# Reading a winged-helix surface: a nanobody, one step at a time

What would you do with a tryptophan sitting in an exposed loop? It is large, flat and mostly apolar, and it is the most distinctive feature of the site studied here. The target is a winged helix-turn-helix protein from Archaea, a fold best known from DNA-binding proteins. The binder is a nanobody, a single antibody domain that reaches its target mainly through three loops, CDR1, CDR2 and CDR3.

Everything said here about structure and binding is computed; nothing has been measured in a laboratory.

Target sequence: MKLTNEEILVIKGVGEEPGWIIGISSHINMNREEVERILQKFKELKLAQVDKDGIWTLTQKGEEIYTERF

Starting binder sequence: QVKLEESGGGLVQAGGSLRLSCAASERTFSIRTMAWFRQAPGAEREFVAVIFWKSGSTYYADSVKGRFTISRDNAKVTVYLQMNNLKREDTAVYFCAVIVRRRSGGYYYYDYYWGQGTQVTVSS

Residues are numbered sequentially along each chain, not by an antibody scheme. The tryptophan is the target's W20. Around it lie E17 and P18 in the same loop, I22, G23, S26 and H27 in helices, D53 in another loop, I55 in a strand, and Q60 and E63 in a further helix.

In the starting model, the binder's A35 and F37 rest against W20, and I99 touches W20, P18 and I55. CDR1 and CDR2 cover the E17 to H27 side, while CDR3 reaches toward I55 and E63. Each step below tries one or more substitutions on the best design so far. Try to guess each answer before reading on.

## Step 1: R32Y/Y107S

True or false: with R32Y in CDR1 and Y107S in CDR3, the binder is predicted to bind the target less well than the best design so far.

True; weaker binding is predicted, so neither substitution is kept. Before the change, R32 lies against the target's P18 and Y107 against its Q60. The variant's pose is too uncertain to say what Y32 or S107 does. One possible reason is that serine is too small to replace tyrosine's contact with Q60, but the two changes came together and can't be judged separately.

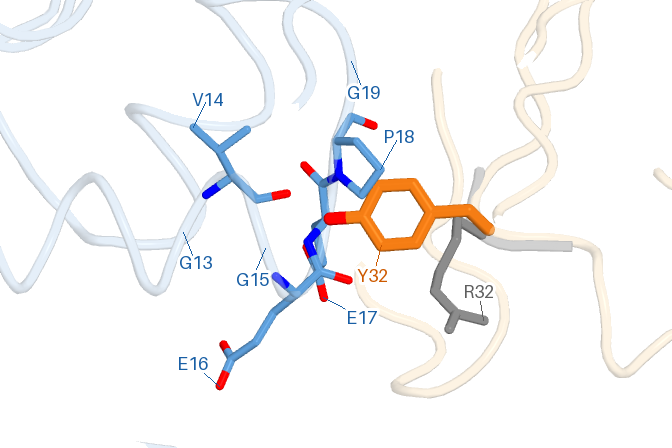
R32Y, with the variant laid onto the earlier design's pose: old side chain gray, new one orange, and target residues including E17 and P18 blue. Throughout, dashed lines are the polar contacts of just the one model drawn; the text goes by what most predictions agree on, which may be fewer bonds.

## Step 2: Y112N

Should you expect Y112N, late in CDR3, to boost binding?

Yes, a boost is predicted, and N112 is carried forward. The old tyrosine hydrogen-bonds to the target's D51 and also touches D51 and I55. Asparagine gives up D51 and keeps only the contact with I55. Fewer contacts, yet a better prediction: the contacts alone don't explain it. Perhaps a smaller side chain simply fits better here, an idea worth testing at the same position.

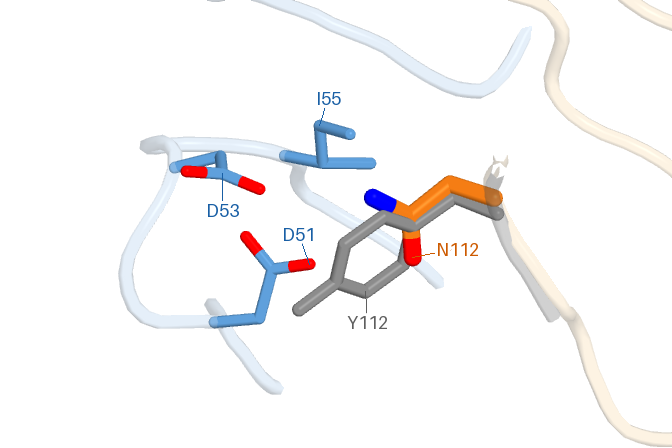
Y112N, shown with the target's D51, D53 and I55.

## Step 3: N112F

Should you expect N112F to leave binding to the target intact, or change it?

Change it, for the worse, according to the prediction; N112 stays. This substitution puts a large aromatic ring back where a tyrosine used to be. Asparagine touches the target's I55, but the model gives no reliable placement for F112, so its contacts can't be described. The likeliest inference is again about size: a bulky ring seems a poor fit at this position, with or without tyrosine's hydroxyl group.

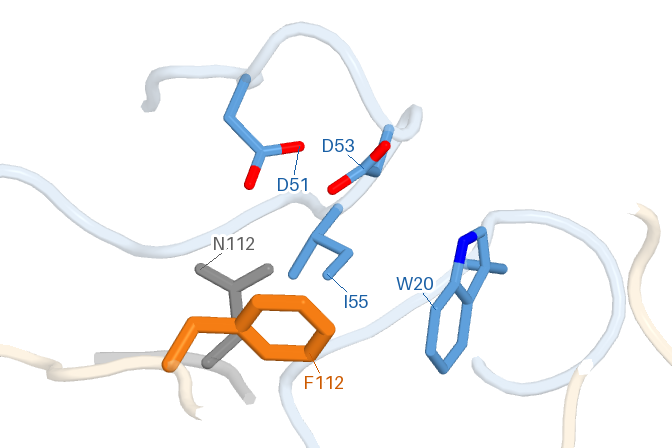
N112F, shown with the target's W20, D51, D53 and I55.

## Step 4: T33F

Does the T33F variant, altered in CDR1, lose affinity for the target?

Yes, a large loss is predicted, and T33 stays in the best design so far. The threonine side chain hydrogen-bonds to the backbone of the target's P18. The pose with F33 is not trustworthy enough to read contacts from, but one thing is certain from chemistry: a phenylalanine side chain cannot form hydrogen bonds of that kind. Losing that polar link is a reasonable explanation for the decline.

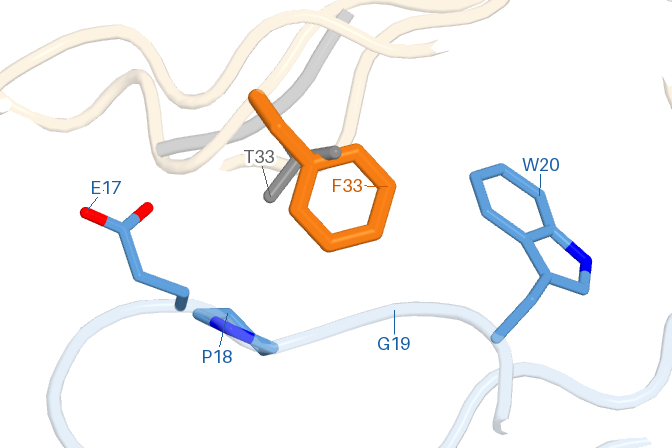
T33F, with the variant laid onto the earlier design's pose, beside the target's E17, P18, G19 and W20.

## Step 5: A97W

Is binding gained or reduced with A97W, at the start of CDR3?

Reduced, by prediction, so A97 remains. The alanine makes only slight contact with the target's W20. The new tryptophan lies against both W20 and I55, and Y110 picks up a contact with L58. That sounds promising, but other contacts disappear: A35 with W20, F47 with I22, and a hydrogen bond from Y59 to H27. The bulky newcomer probably costs more than it brings by disturbing its neighbors.

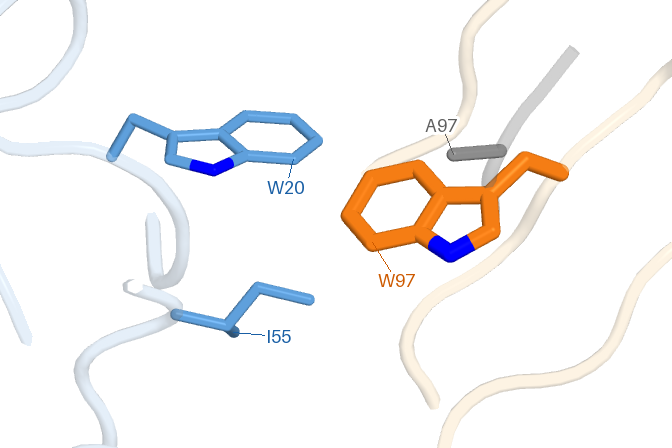
A97W, shown with the target's W20 and I55.

## Step 6: R32K/W53L/N112G

Describe how the R32K/W53L/N112G variant, changed in CDR1, CDR2 and CDR3, is predicted to bind the target compared with the best design so far.

It is predicted to bind more weakly, and none of the three is kept. K32 still rests against the target's P18, as R32 did. W53 had only grazed E17, and L53 makes no lasting contact. N112 had touched I55; glycine, with no side chain, does not. That last loss may matter, but the three changes arrived together, so the blame can't be assigned.

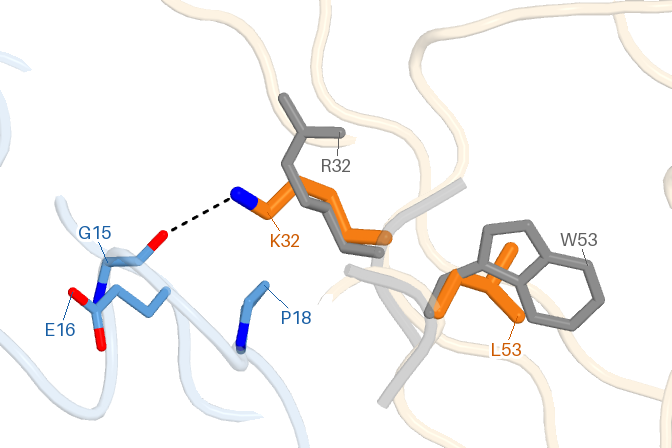
R32K and W53L, shown with the target's G15, E16 and P18.

## Step 7: T33Q/F52Y/S57P

True or false: with T33Q in CDR1 and F52Y and S57P in CDR2, the binder is predicted to bind the target less well than the best design so far.

False; it is predicted to bind better, and all three are carried forward. The Q33 side chain keeps the hydrogen bond to the backbone of the target's P18. Y52 still lies against E17 and H27, and its side chain now hydrogen-bonds to the backbone of G23. P57 rests on H27, which S57 hardly reached.

Elsewhere, R32 trades its contact with P18 for a salt bridge to E17, and N112 gains a hydrogen bond to D53. On the other side of the ledger, I99 leaves P18 and R101 loses its salt bridge with E63. The added polar links may explain the gain, though no single substitution can claim it.

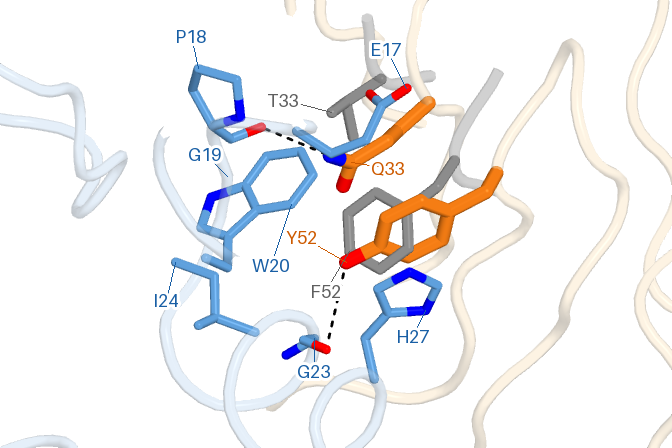
T33Q and F52Y, shown with target residues including E17, P18, G23 and H27.

## Step 8: S30D/Y52R/N112V

Should you expect S30D/Y52R/N112V, one substitution in each CDR, to boost binding?

No, expect a large decline, by prediction; the best design so far is unchanged. On paper the contacts look healthy. R52 keeps Y52's contacts with the target's E17 and H27 and the hydrogen bond to the G23 backbone, and adds a salt bridge to E17. V112 touches D53 and I55, though N112's hydrogen bond to D53 is gone. D30 touches nothing, as S30 did. Y59 loses its hydrogen bond to H27, but that hardly accounts for so large a drop. The contacts leave it unexplained, and the three changes can't be separated here.

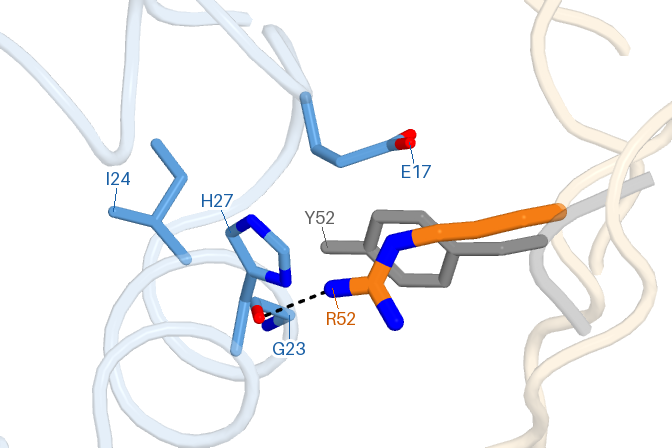
Y52R, shown with the target's E17, G23, I24 and H27.

## Step 9: V50F

Should you expect V50F, at the base of CDR2, to leave binding to the target intact, or change it?

Change it, and much for the worse, in the prediction; V50 stays. Valine only brushes the target's G23, while the larger phenylalanine lies against both I22 and G23. Meanwhile Y59, also in CDR2, loses its contact and its hydrogen bond with H27. The likely lesson is one of crowding: the extra bulk gains apolar contact but seems to push a useful neighbor away.

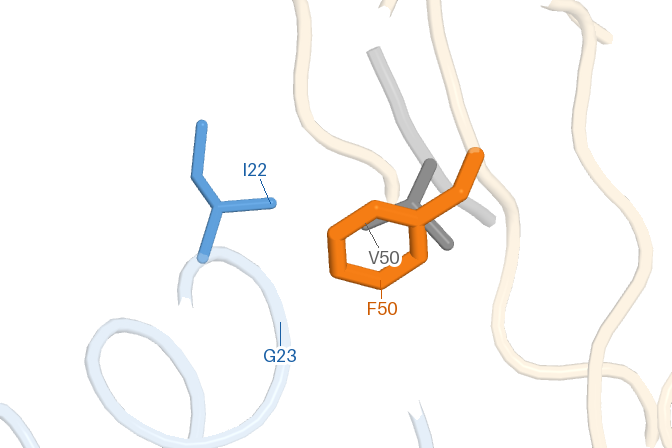
V50F, shown with the target's I22 and G23.

## Step 10: D111N

Does the D111N variant, altered in CDR3, lose affinity for the target?

No, it is predicted to gain affinity, and N111 is carried forward. Neither the aspartate nor the asparagine touches the target, and the one recorded change nearby is a loss, as W114 leaves the target's W20. The contacts therefore don't explain the gain. One tentative idea is charge: the substitution removes a negative charge from a binder whose target site includes the acidic residues E17, D53 and E63.

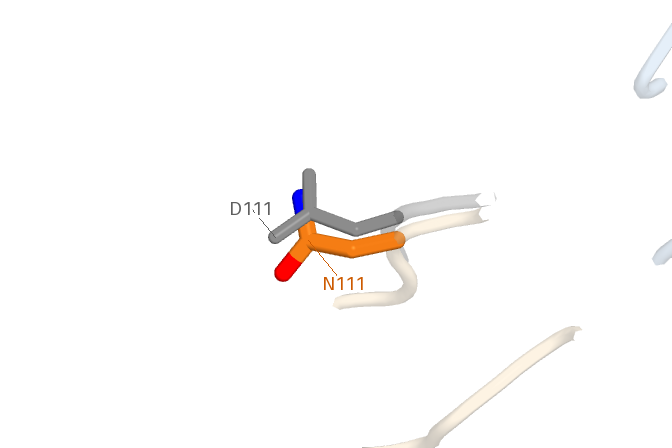
D111N, where no target residue is close enough to be drawn.

## Step 11: Y52Q

Is binding gained or reduced with Y52Q in CDR2?

Reduced, and by a large margin in the prediction, so Y52 stays. The tyrosine touches the target's E17 and H27 and hydrogen-bonds to the G23 backbone; glutamine keeps only E17. The damage spreads: R32 loses its salt bridge with E17, though it gains a hydrogen bond to the E16 backbone, and P57 and Y59 both lose links to H27. Glutamine is polar but has no aromatic ring, which is probably what this spot misses.

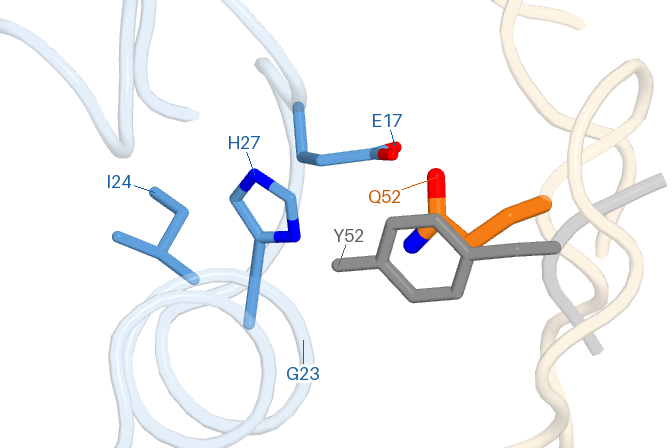
Y52Q, shown with the target's E17, G23, I24 and H27.

## Step 12: Y59N

Describe how the Y59N variant, also changed in CDR2, is predicted to bind the target compared with the best design so far.

It is predicted to bind far more weakly, and Y59 is retained. The tyrosine lies against the target's S26 and H27 and hydrogen-bonds to H27. N59 touches I22 and hydrogen-bonds to S26 instead, while Y52 and P57 also lose their contacts with H27. A small polar side chain appears unable to stand in for tyrosine's broad ring.

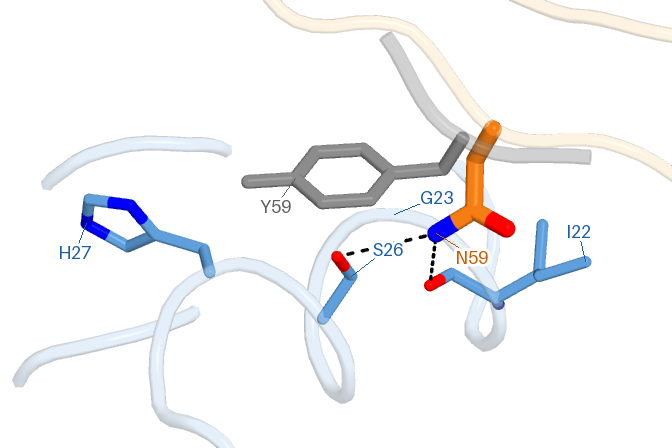
Y59N, shown with the target's I22, G23, S26 and H27.

## Step 13: N112V

True or false: with N112V in CDR3, now tried alone, the binder is predicted to bind the target less well than the best design so far.

False; better binding is predicted, and V112 is carried forward. N112 hydrogen-bonds to the target's D53 and touches I55. V112 gives up the hydrogen bond but lies against W20, D53 and I55, while W114 loses some contact with D53. A compact, apolar side chain probably suits W20 and I55, whereas the larger phenylalanine did not fare well here. The same valine was part of the failed trio in step 8, a reminder not to condemn a substitution for the company it keeps.

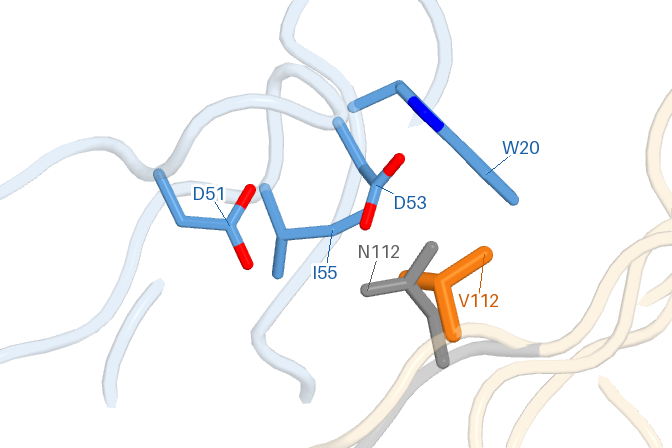
N112V, shown with the target's W20, D51, D53 and I55.

## Step 14: R32A/I99T

Should you expect R32A in CDR1 together with I99T in CDR3 to boost binding?

No, a large decline is predicted, and both original residues stay. R32 forms a salt bridge with the target's E17, which uncharged alanine cannot do. I99 touches W20 and I55, while T99 reaches only W20. Contacts from Y52, P57 and Y59 to H27 also vanish. Lost charge pairing and lost apolar contact could each contribute, but the pair doesn't show how much either matters.

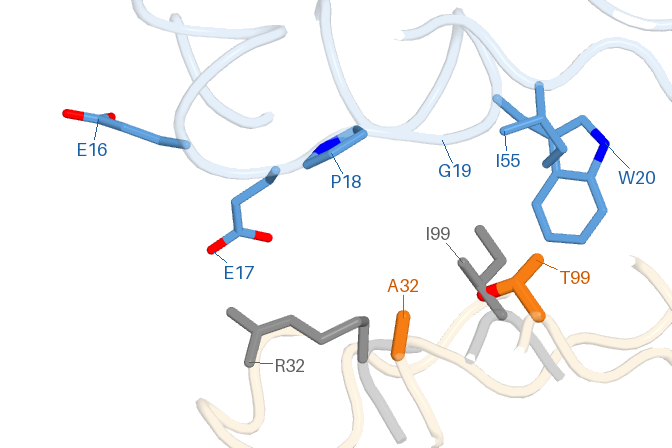
R32A and I99T, shown with target residues including E17, P18, W20 and I55.

## Step 15: T58A

Should you expect T58A in CDR2 to leave binding to the target intact, or change it?

Leave it about intact, by prediction, so there is no reason to adopt it and T58 stays. Neither threonine nor alanine touches the target. V50 gains a contact with W20, but without a predicted benefit. A side chain that makes no contact can often be changed at little cost, which is probably the case here.

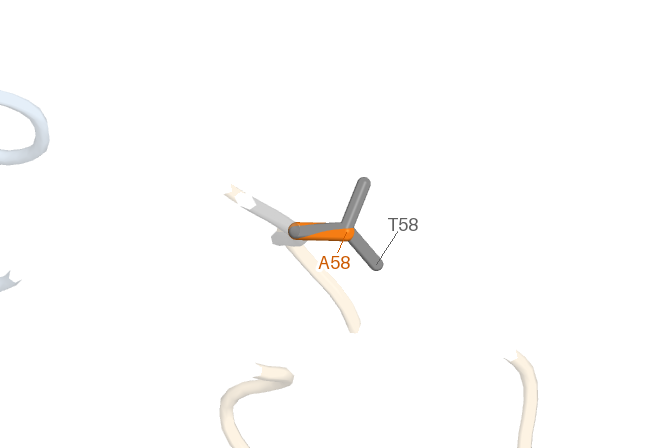
T58A, where no target residue is close enough to be drawn.

## Step 16: Y59K

Does the Y59K variant lose affinity for the target?

Yes, a large loss is predicted, and Y59 stays once more. The tyrosine's contacts are with the target's S26 and H27, including a hydrogen bond to H27. The model can't place K59 reliably, so its new contacts are unknown. Like asparagine, lysine lacks an aromatic ring, and that shared absence is the simplest explanation for both declines.

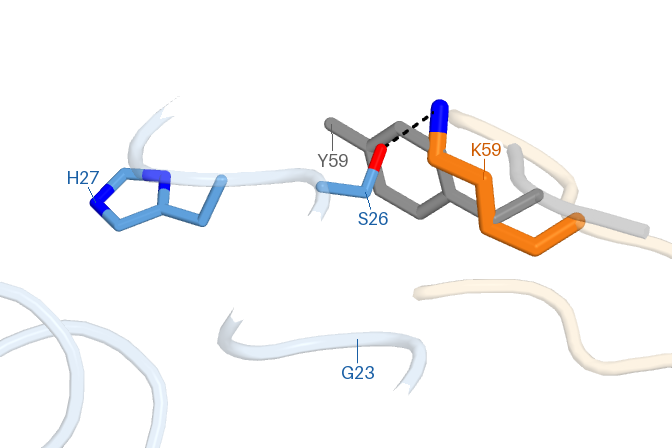
Y59K, shown with the target's G23, S26 and H27.

## Step 17: S30D/Y107R

Is binding gained or reduced with S30D in CDR1 and Y107R in CDR3?

Gained, in the prediction, and both are carried forward. Y107 makes only faint contact with the target's Q60, while R107 forms a salt bridge with E63. That pairing of opposite charges is a plausible source of the gain. D30 touches nothing, just as S30 did, and V50 gains contact with W20. Since the two substitutions came together, D30's share remains unknown.

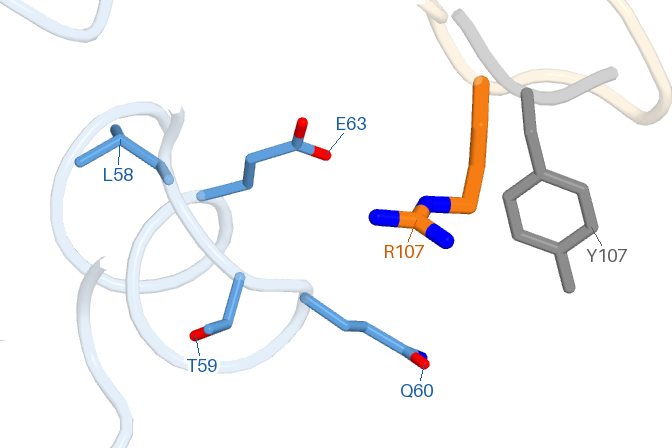
Y107R, shown with the target's L58, T59, Q60 and E63.

## The design that comes out on top

The design from this last step is the best overall, and it is predicted to bind far better than the start. It differs by S30D, T33Q, F52Y, S57P, Y107R, D111N and Y112V.

Final binder sequence: QVKLEESGGGLVQAGGSLRLSCAASERTFDIRQMAWFRQAPGAEREFVAVIYWKSGPTYYADSVKGRFTISRDNAKVTVYLQMNNLKREDTAVYFCAVIVRRRSGGRYYYNVYWGQGTQVTVSS

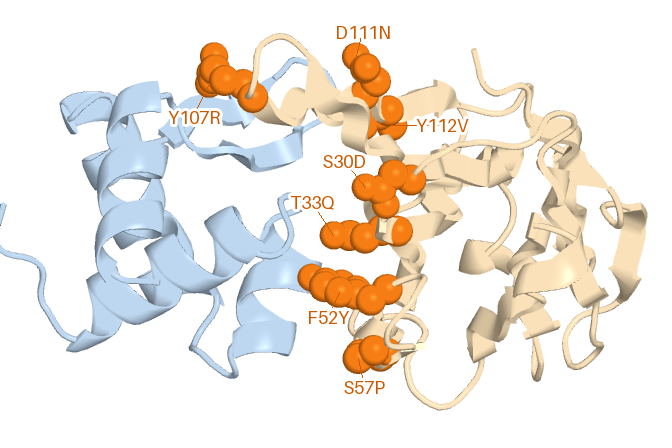
The whole final complex, with the target pale blue, the binder pale orange, and the side chains that differ from the start as orange spheres.

## What this target wants from a binder

Around W20 and I55, the predictions favor apolar side chains of modest size. A35, F37, A97, I99 and V112 share this area in the final model. Position 112 is the clearest guide: valine is preferred to asparagine, and asparagine to tyrosine or phenylalanine. Tryptophan at 97 is disfavored, as is phenylalanine at 50, so more apolar surface is not automatically better.

Around H27 and G23, they favor tyrosine at 52 and 59. Asparagine and lysine each do badly at 59, and glutamine does at 52; arginine at 52 was tried only in a failed combination. P57 adds contact with H27, though its own effect was never isolated.

For the E17 and P18 loop, position 33 wants a side chain that can hydrogen-bond to the P18 backbone, as threonine and glutamine do and phenylalanine cannot. Arginine at 32 can pair with E17, and every variant that replaced it fared worse, though always alongside other changes. Near E63, arginine at 107 offers another charge pairing, with its credit shared with D30.

Finally, avoid judging a substitution by its new contacts alone. A97W and V50F both gained some and were still predicted to weaken binding, while D111N touched nothing and was predicted to help.